Changing a nanobody against bacterial acylphosphatase

The target is a bacterial acylphosphatase, with this sequence: MEMYQSHLIVSGRVQGVFYRASCQDVAVKYGLNGWVKNLSTGDVEVLVQGEKEQIEKLIEWCKKGPPNAKVSDVKIEWQEMSEEINGFSVR

The binder is a nanobody, numbered sequentially along its chain, and it starts as: QVQLVESGGGLVQAGDSLRLSCAASGRRVIFLIMGWFRQAPGKERERVASIYSADGSTDYADSVKGRFTISRDNAKRTLYLQMNTLKPEDTAVYYCAAEDYYGNDYWGQGTQVTVSS

The predicted pose of the binder on its target:
Amino acid sequence: MEMYQSHLIVSGRVQGVFYRASCQDVAVKYGLNGWVKNLSTGDVEVLVQGEKEQIEKLIEWCKKGPPNAKVSDVKIEWQEMSEEINGFSVR
Amino acid sequence: QVQLVESGGGLVQAGDSLRLSCAASGRRVIFLIMGWFRQAPGKERERVASIYSADGSTDYADSVKGRFTISRDNAKRTLYLQMNTLKPEDTAVYYCAAEDYYGNDYWGQGTQVTVSS
């Protein structure tokens, strides 16, 4: 099993729409580790670790977001693995 | 410090109605959005309905449109979910949730709704 890491910046109407809770639910479903948080810019930041195909599924979800969200952009940066994270948290 | 407490769940028959309530207590926090989520056994938690504080606009999952109505009473700090024409597929634990302007989430412990055929 090969582990990957991706860093996402999600822009649009993405705060105050239950984005982080929904993102956590999806990440857990796909067996992914990492975290999601609100940024002071109004964006949502995600760091995710796991199998590449499962990360790609989370990324596709992030482009849509929960029903109340209006996602305008998802910036994706694939990175070298940092320290392994247990679980997927809302920060 | 902030608590959301659901009530109104129970066992009903298909076609019946139920009204869920969610009372906010403790420290007075201004919520940006409030909503109802549900989780059936073996399924992912899903959003049922939400309401924005600023303009009162609402949104619903497709599976409940036309049957469920979210509303709130600001004076009582209470959120409601009127569930009409209940189906066995609506069986789930229903959770009240809210998000404040600082990004904090608040969740209730849930109330069971069981719809028998």
């Amino acid at each position: 099993m090969e582990m990957y890491q991706s860093h996402l910046i999600v822009s649009g109407r993405v705060q105050g729409v239950f984005y982080r809770a929904s993102c956590q639910d999806v990440a857990v479903k796909y067996g992914l580790n990492g975290w999601v948080k609100n940024l002071s810019t109004g964006d949502v930041e995600v760091l995710v670790q796991g199998e590449k195909e499962q990360i790609e599924k989370l990324i596709e979800w992030c482009k849509k977001g929960p029903p109340n969200a209006k996602v305008s952009d998802v910036k994706i940066e694939w990175q070298e693995m940092s320290e392994e994270i247990n679980g997927f948290s809302v920060r | 410090q902030v608590q959301l407490v659901e009530s109104g769940g129970g066992l009903v028959q298909a076609g019946d109605s139920l009204r869920l309530s969610c009372a906010a207590s403790g420290r007075r926090v201004i919520f940006l959005i409030m909503g109802w989520f549900r989780q059936a056994p073996g399924k992912e938690r899903e959003r049922v309905a939400s309401i924005y504080s600023a303009d009162g606009s609402t949104d619903y999952a497709d599976s409940v449109k036309g049957r469920f109505t979210i509303s709130r009473d600001n004076a009582k700090r209470t959120l409601y979910l009127q569930m009409n024409t209940l189906k066995p597929e609506d069986t789930a634990v229903y959770y009240c949730a809210a998000e404040d302007y600082y990004g904090n989430d608040y969740w209730g412990q849930g109330t069971q709704v069981t719809v028998s055929s």

All structures and binding effects described here are computed, not measured.

Problem: Each design is compared with the template, the best design so far, which at present is the starting nanobody. Its Ala98, in CDR3, only grazes target Phe18. What does the change Ala98Glu do?

Solution: It is expected to hurt, and the template stays as it is. The nanobody can no longer be placed reliably on the target, so there are no new contacts to read. A long, charged side chain may be hard to accommodate where a methyl group sat near an aromatic ring.

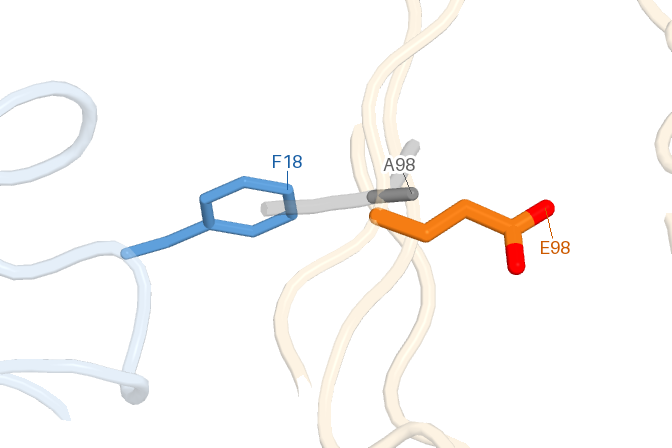
Ala98Glu is shown near target Phe18, with the old side chain in gray, the new one in orange and target residues in blue. In every panel, a dashed line is a polar contact in that particular model; some don't hold up in repeat predictions, and the text doesn't count them.

Problem: Binder Gly35, in CDR1, also lies at the edge of contact with target Phe18. How does Gly35Val fare?

Solution: Valine is expected to hurt and is not kept. The binding arrangement becomes uncertain. Glycine has no side chain, and the space it leaves may be needed by the target's ring or by neighboring nanobody residues.

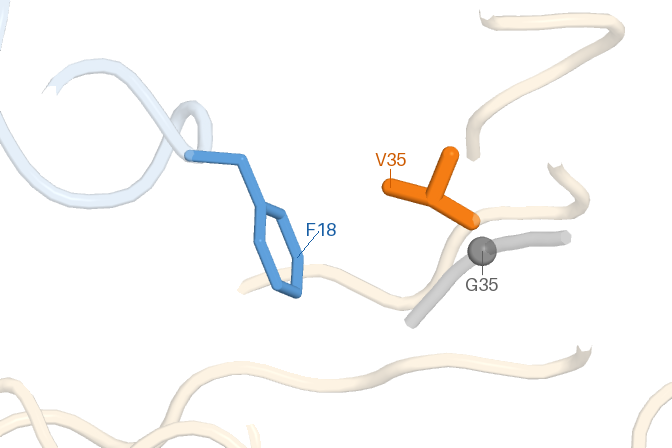
Gly35Val is shown with target Phe18.

Problem: In CDR2, binder Tyr52 rests against target Val17 and Asn68. What follows from Tyr52Trp, which enlarges the aromatic side chain?

Solution: The larger ring is expected to hurt, so tyrosine stays. No dependable complex emerges. Tryptophan offers more surface for contact, but its rigid double ring may be too bulky to lie against these target loops.

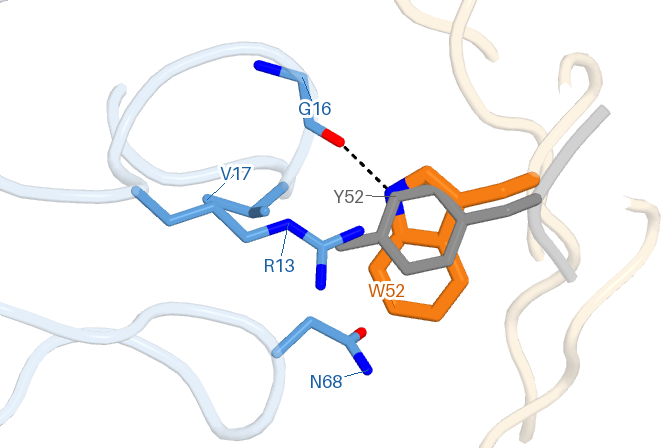
Tyr52Trp is shown with target Arg13, Gly16, Val17 and Asn68.

Problem: Binder Ile33, in CDR1, lies against a run of target loop residues, Gly16, Val17 and Phe18. What is the effect of Ile33Tyr?

Solution: This change is expected to hurt and is set aside. The prediction does not settle on a binding position. One plausible reading is that the loop accommodates a compact, branched hydrocarbon better than a long aromatic side chain tipped with a hydroxyl.

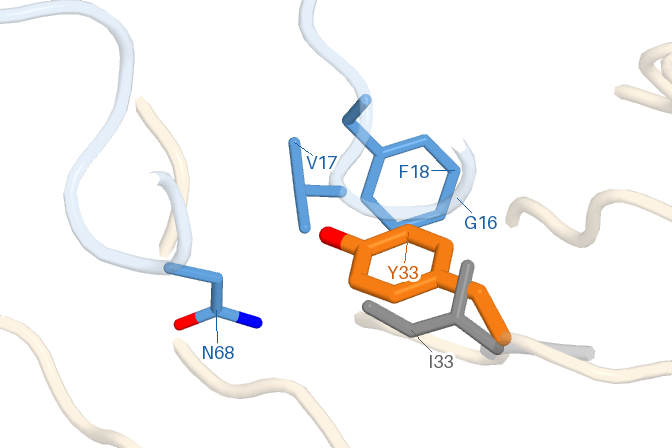
Ile33Tyr, laid onto the template's pose, is shown with target Gly16, Val17, Phe18 and Asn68.

Problem: The same binder isoleucine, touching target Gly16, Val17 and Phe18, is replaced by a small nonpolar ring. How does Ile33Pro compare?

Solution: Proline is expected to hurt too, and the template keeps isoleucine. The fit to the target is again unresolved. Proline restricts the backbone and removes its amide hydrogen, so it may distort this part of CDR1 while giving up the branched surface that met the target.

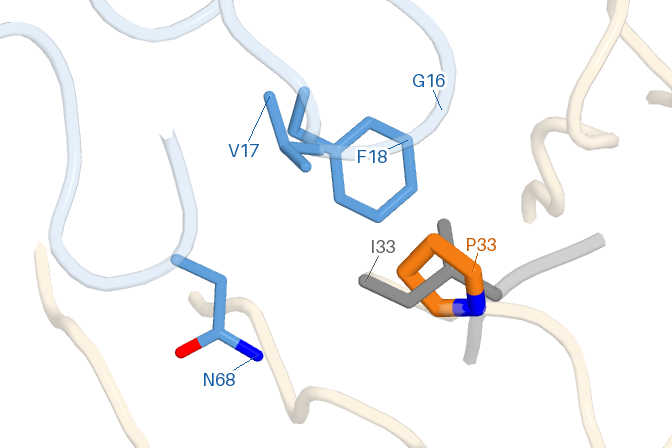
Ile33Pro is shown with target Gly16, Val17, Phe18 and Asn68.

Problem: Binder Ala97, at the base of CDR3, sits against target Phe18. What happens with Ala97Phe, which brings another aromatic ring to this spot?

Solution: The added ring is expected to hurt, and alanine remains. No trustworthy placement is found for this design. Aromatic rings can stack well when there is room, but alanine already reaches Phe18, so a much larger side chain probably competes for the space the target occupies.

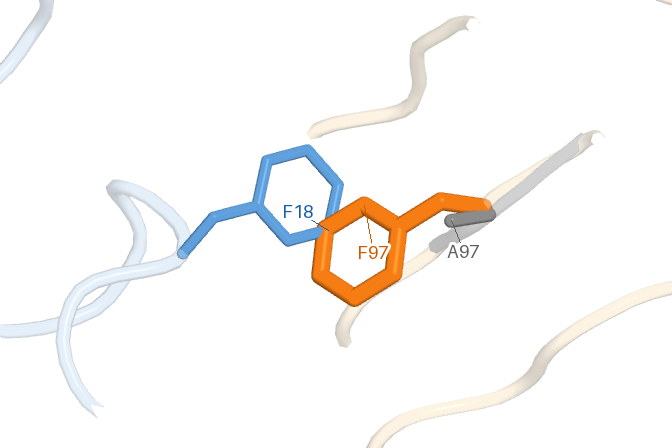
Ala97Phe, laid onto the template's pose, is shown with target Phe18.

Problem: Back in CDR1, binder Gly35 makes only glancing contact with target Phe18. What does Gly35Ile do?

Solution: Like valine, isoleucine is expected to hurt, and it is dropped. It also leaves the binding arrangement in doubt. Both residues branch close to the backbone, which suggests that this position has little room for such bulk, however hydrophobic it is.

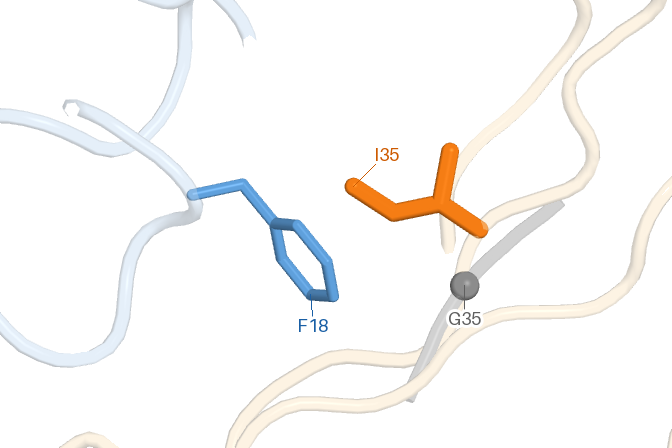
Gly35Ile is shown with target Phe18.

Problem: Binder Gly103, in CDR3, makes a hydrogen bond through its backbone to target Arg20. How does Gly103Ser affect the design?

Solution: Serine is expected to help, and this design becomes the template. The backbone bond to Arg20 survives, while the serine also touches target Asn38 and forms a hydrogen bond with it. A small hydroxyl side chain suits an amide partner, and it probably adds this link without crowding the loop.

Contacts shift elsewhere as well. Binder Phe37 now meets target Ala21, binder Arg45 forms a hydrogen bond with target Gln24, and binder Asp59 reaches target Pro67, while binder Tyr52 loses its contact with target Val17. Some of the benefit may come from this wider resettling.

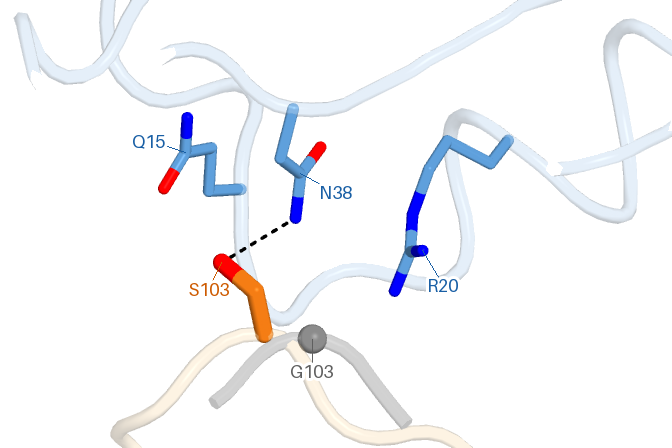
Gly103Ser is shown with target Gln15, Arg20 and Asn38.

Problem: In the new template, binder Tyr52 only brushes target Arg13, Gly16 and Asn68. What comes of Tyr52Leu?

Solution: The change is expected to help, so leucine joins Ser103 in the template. It sits firmly against Asn68, where the tyrosine had been making only marginal contact. A medium-sized, more flexible side chain seems to fit this spot better than a large flat ring, which agrees with the earlier result for tryptophan.

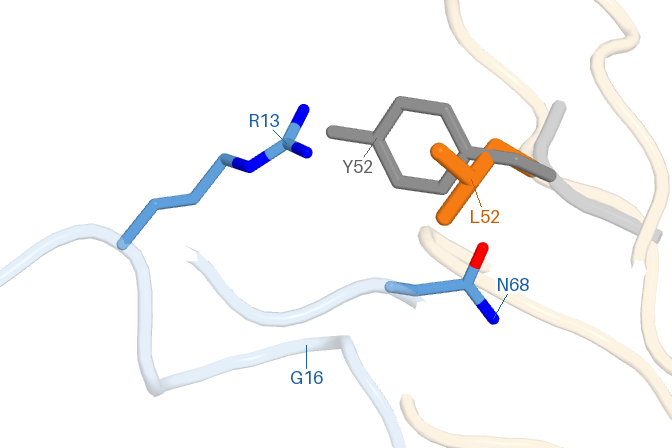
Tyr52Leu is shown with target Arg13, Gly16 and Asn68.

Problem: Binder Leu52 now leans on target Asn68. What is the effect of Leu52Ser, a change to a shorter, polar side chain?

Solution: This is expected to hurt, and leucine is retained. Serine makes no lasting contact with the target. Its hydroxyl could in principle bond to an asparagine, but here it is probably too short to reach. Taken together, the variants suggest that position 52 needs enough length to meet Asn68 without the bulk of an aromatic ring.

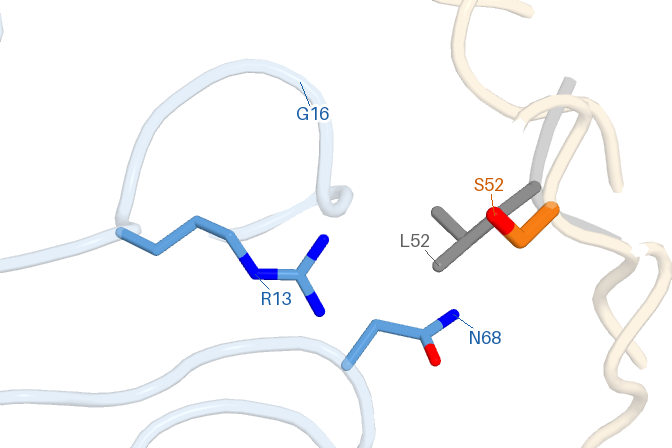
Leu52Ser is shown with target Arg13, Gly16 and Asn68.

Problem: Binder Ser50, in CDR2, touches target Phe18 and forms a hydrogen bond with target Asn68. How does Ser50Ala, which removes the hydroxyl, fare?

Solution: Alanine is expected to help, and it is carried forward with Leu52 and Ser103. It keeps the contact with Phe18 and gives up the bond to Asn68. Meanwhile binder Arg47, in the framework, gains contact with Phe18 and hydrogen bonds to the backbone of target Val17 and Pro67.

A methyl group is probably a better neighbor for the aromatic ring, and removing the hydroxyl may let Arg47 settle closer to the target. A hydrogen bond can be worth losing when the surrounding residues fit better without it.

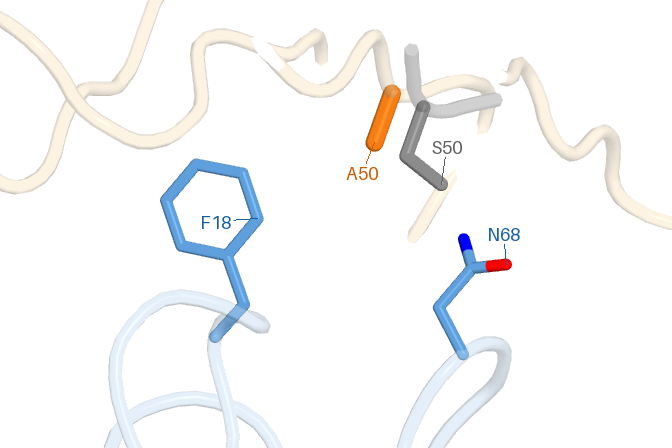
Ser50Ala is shown with target Phe18 and Asn68.

Problem: Binder Ile33 still lies along target Gly16, Val17 and Phe18. What does the polar replacement Ile33Gln do in this template?

Solution: Glutamine is expected to hurt badly and is not adopted. The complex can no longer be predicted with confidence. The likely cause is that a flexible side chain ending in an amide replaces a compact hydrophobic one. Burying an amide is costly unless it finds hydrogen-bond partners.

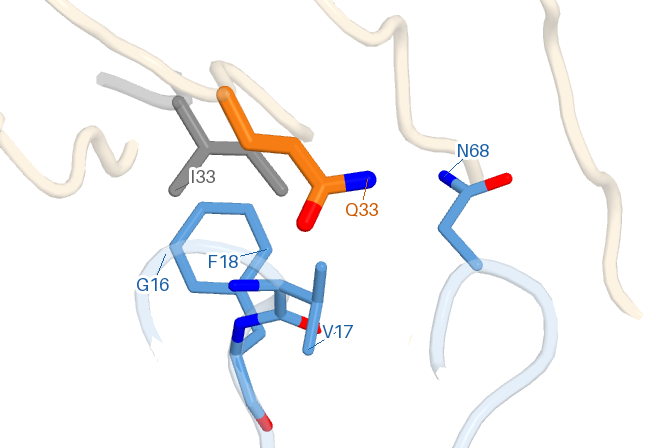
Ile33Gln is shown with target Gly16, Val17, Phe18 and Asn68.

Problem: Binder Glu99, in CDR3, forms hydrogen bonds with the backbone of target Gly16 and Phe18, and also lies against Phe18. What follows from Glu99Val?

Solution: Valine is expected to hurt a great deal, so glutamate stays. The new side chain still touches Phe18 but cannot make the hydrogen bonds. Other contacts disappear too: binder Leu32 with target Gly16, binder Arg47 with the backbone of target Pro67, and the close fit of binder Ser103 against target Asn38.

Binder Asp105 gains a salt bridge with target Arg20, which does not make up the loss. The glutamate's carboxylate probably anchors the target loop by accepting hydrogen bonds from its backbone amides.

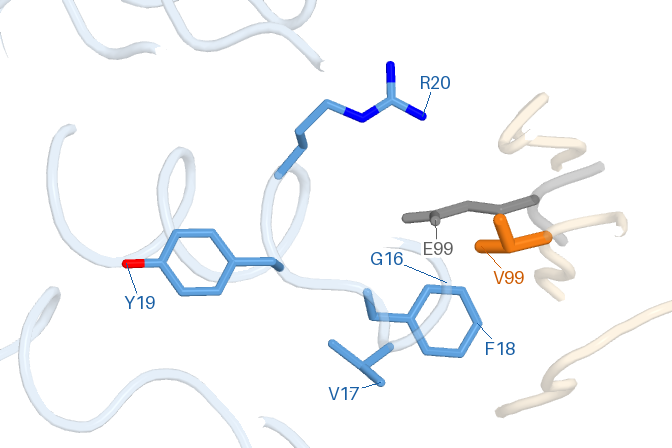
Glu99Val is shown with target Gly16, Val17, Phe18, Tyr19 and Arg20.

Problem: Binder Glu99, bonded to the backbone of target Gly16 and Phe18, is next exchanged for a residue with a hydroxyl. How does Glu99Thr compare?

Solution: Threonine is also expected to hurt severely, and the template is unchanged. No reliable binding position is obtained. Although threonine can form hydrogen bonds, it is short and uncharged, and probably cannot reach the backbone groups that glutamate holds.

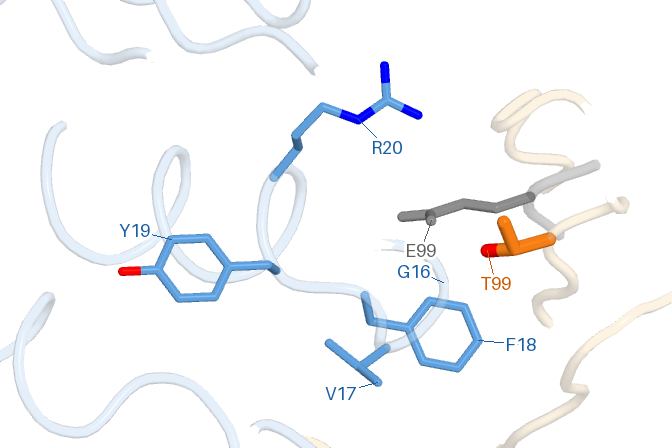
Glu99Thr is shown with target Gly16, Val17, Phe18, Tyr19 and Arg20.

Problem: Leucine is closer in size to binder Glu99, which both touches target Phe18 and bonds to the loop's backbone. What is the effect of Glu99Leu?

Solution: It is expected to hurt heavily and is discarded. The nanobody's placement is once more uncertain. Leucine supplies bulk but no hydrogen-bond acceptor. With valine and threonine, this suggests that the position needs reach and an accepting group together, as glutamate provides.

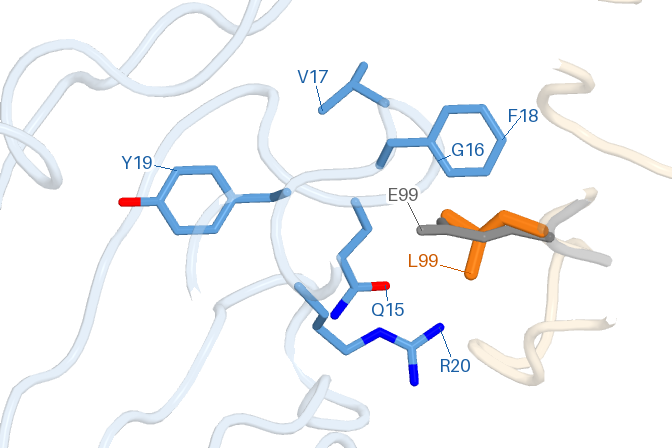
Glu99Leu, laid onto the template's pose, is shown with target Gln15, Gly16, Val17, Phe18, Tyr19 and Arg20.

Problem: Binder Ile33 covers target Gly16, Val17 and Phe18. What happens with Ile33Val, which shortens it by one carbon?

Solution: Valine is expected to make little difference, and the template keeps isoleucine. It touches the same target residues, and binder Arg47 picks up a hydrogen bond to target Ser22 with no clear benefit. Valine shares isoleucine's nonpolar character and its branch next to the backbone. Tyrosine, proline and glutamine each lack one or both, so this combination appears to be what matters.

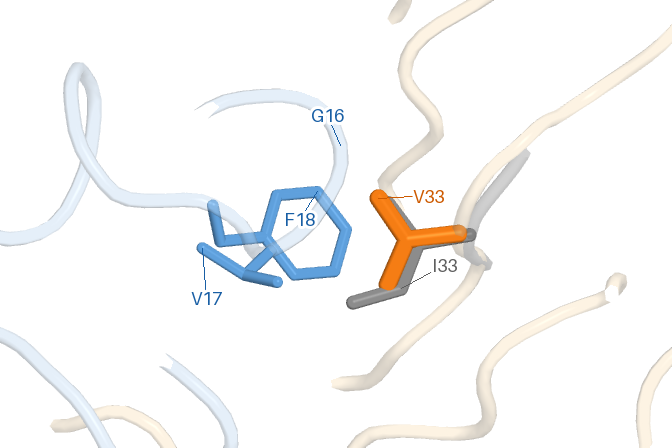
Ile33Val is shown with target Gly16, Val17 and Phe18.

Problem: Binder Asp105, in CDR3, makes only faint contact with target Arg20 and Val90 in this template. What does Asp105Asn, which keeps the shape and removes the charge, do?

Solution: Asparagine is expected to hurt, and aspartate is kept. The new residue does form a hydrogen bond with Arg20, so the contacts alone do not explain the result. Aspartate's negative charge may attract the arginine even without a steady salt bridge.

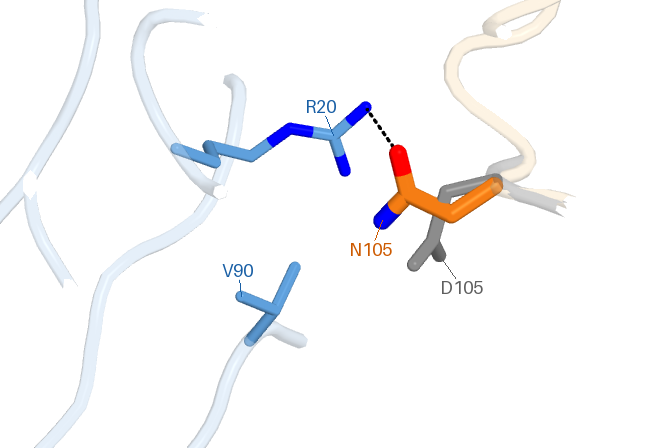
Asp105Asn is shown with target Arg20 and Val90.

The best design overall carries Ser50Ala, Tyr52Leu and Gly103Ser. It is predicted to be far better than the starting nanobody, and its interface is modelled with confidence. Its sequence is: QVQLVESGGGLVQAGDSLRLSCAASGRRVIFLIMGWFRQAPGKERERVAAILSADGSTDYADSVKGRFTISRDNAKRTLYLQMNTLKPEDTAVYYCAAEDYYSNDYWGQGTQVTVSS

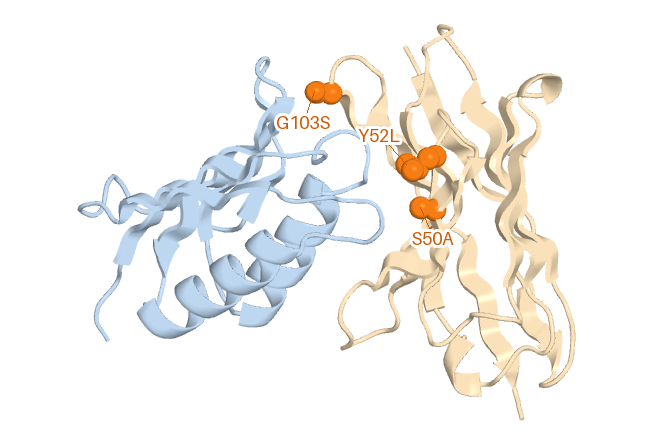
The whole final complex is shown with the target in pale blue, the binder in pale orange and the side chains that differ from the start as orange spheres.

The predictions favor a binder built around the target loop from Gly16 to Phe18. Target Phe18 is surrounded by binder Ile33, Phe37, Arg47, Ala50, Ala97 and Glu99. Position 33 suits a branched hydrophobic residue, isoleucine or valine, while positions 35, 50, 97 and 98 do best with the glycine or alanine they now carry. Glutamate is strongly favored at 99, where it bonds to the loop's backbone.

Around this center, the predictions favor leucine at binder position 52 against target Asn68, serine at 103 to link target Arg20 and Asn38, and a negative charge at 105 near Arg20. The framework also takes part, though its residues were not varied: binder Arg47 bonds to the backbone of target Val17 and Pro67, binder Arg45 pairs with target Gln24 and Asp25, and binder Glu44 touches target Lys29.

The changes to avoid, by these predictions, are added bulk around target Phe18, an aromatic, polar or proline residue at binder position 33, a very large or very short side chain at 52, and loss of the carboxylate at 99 or 105.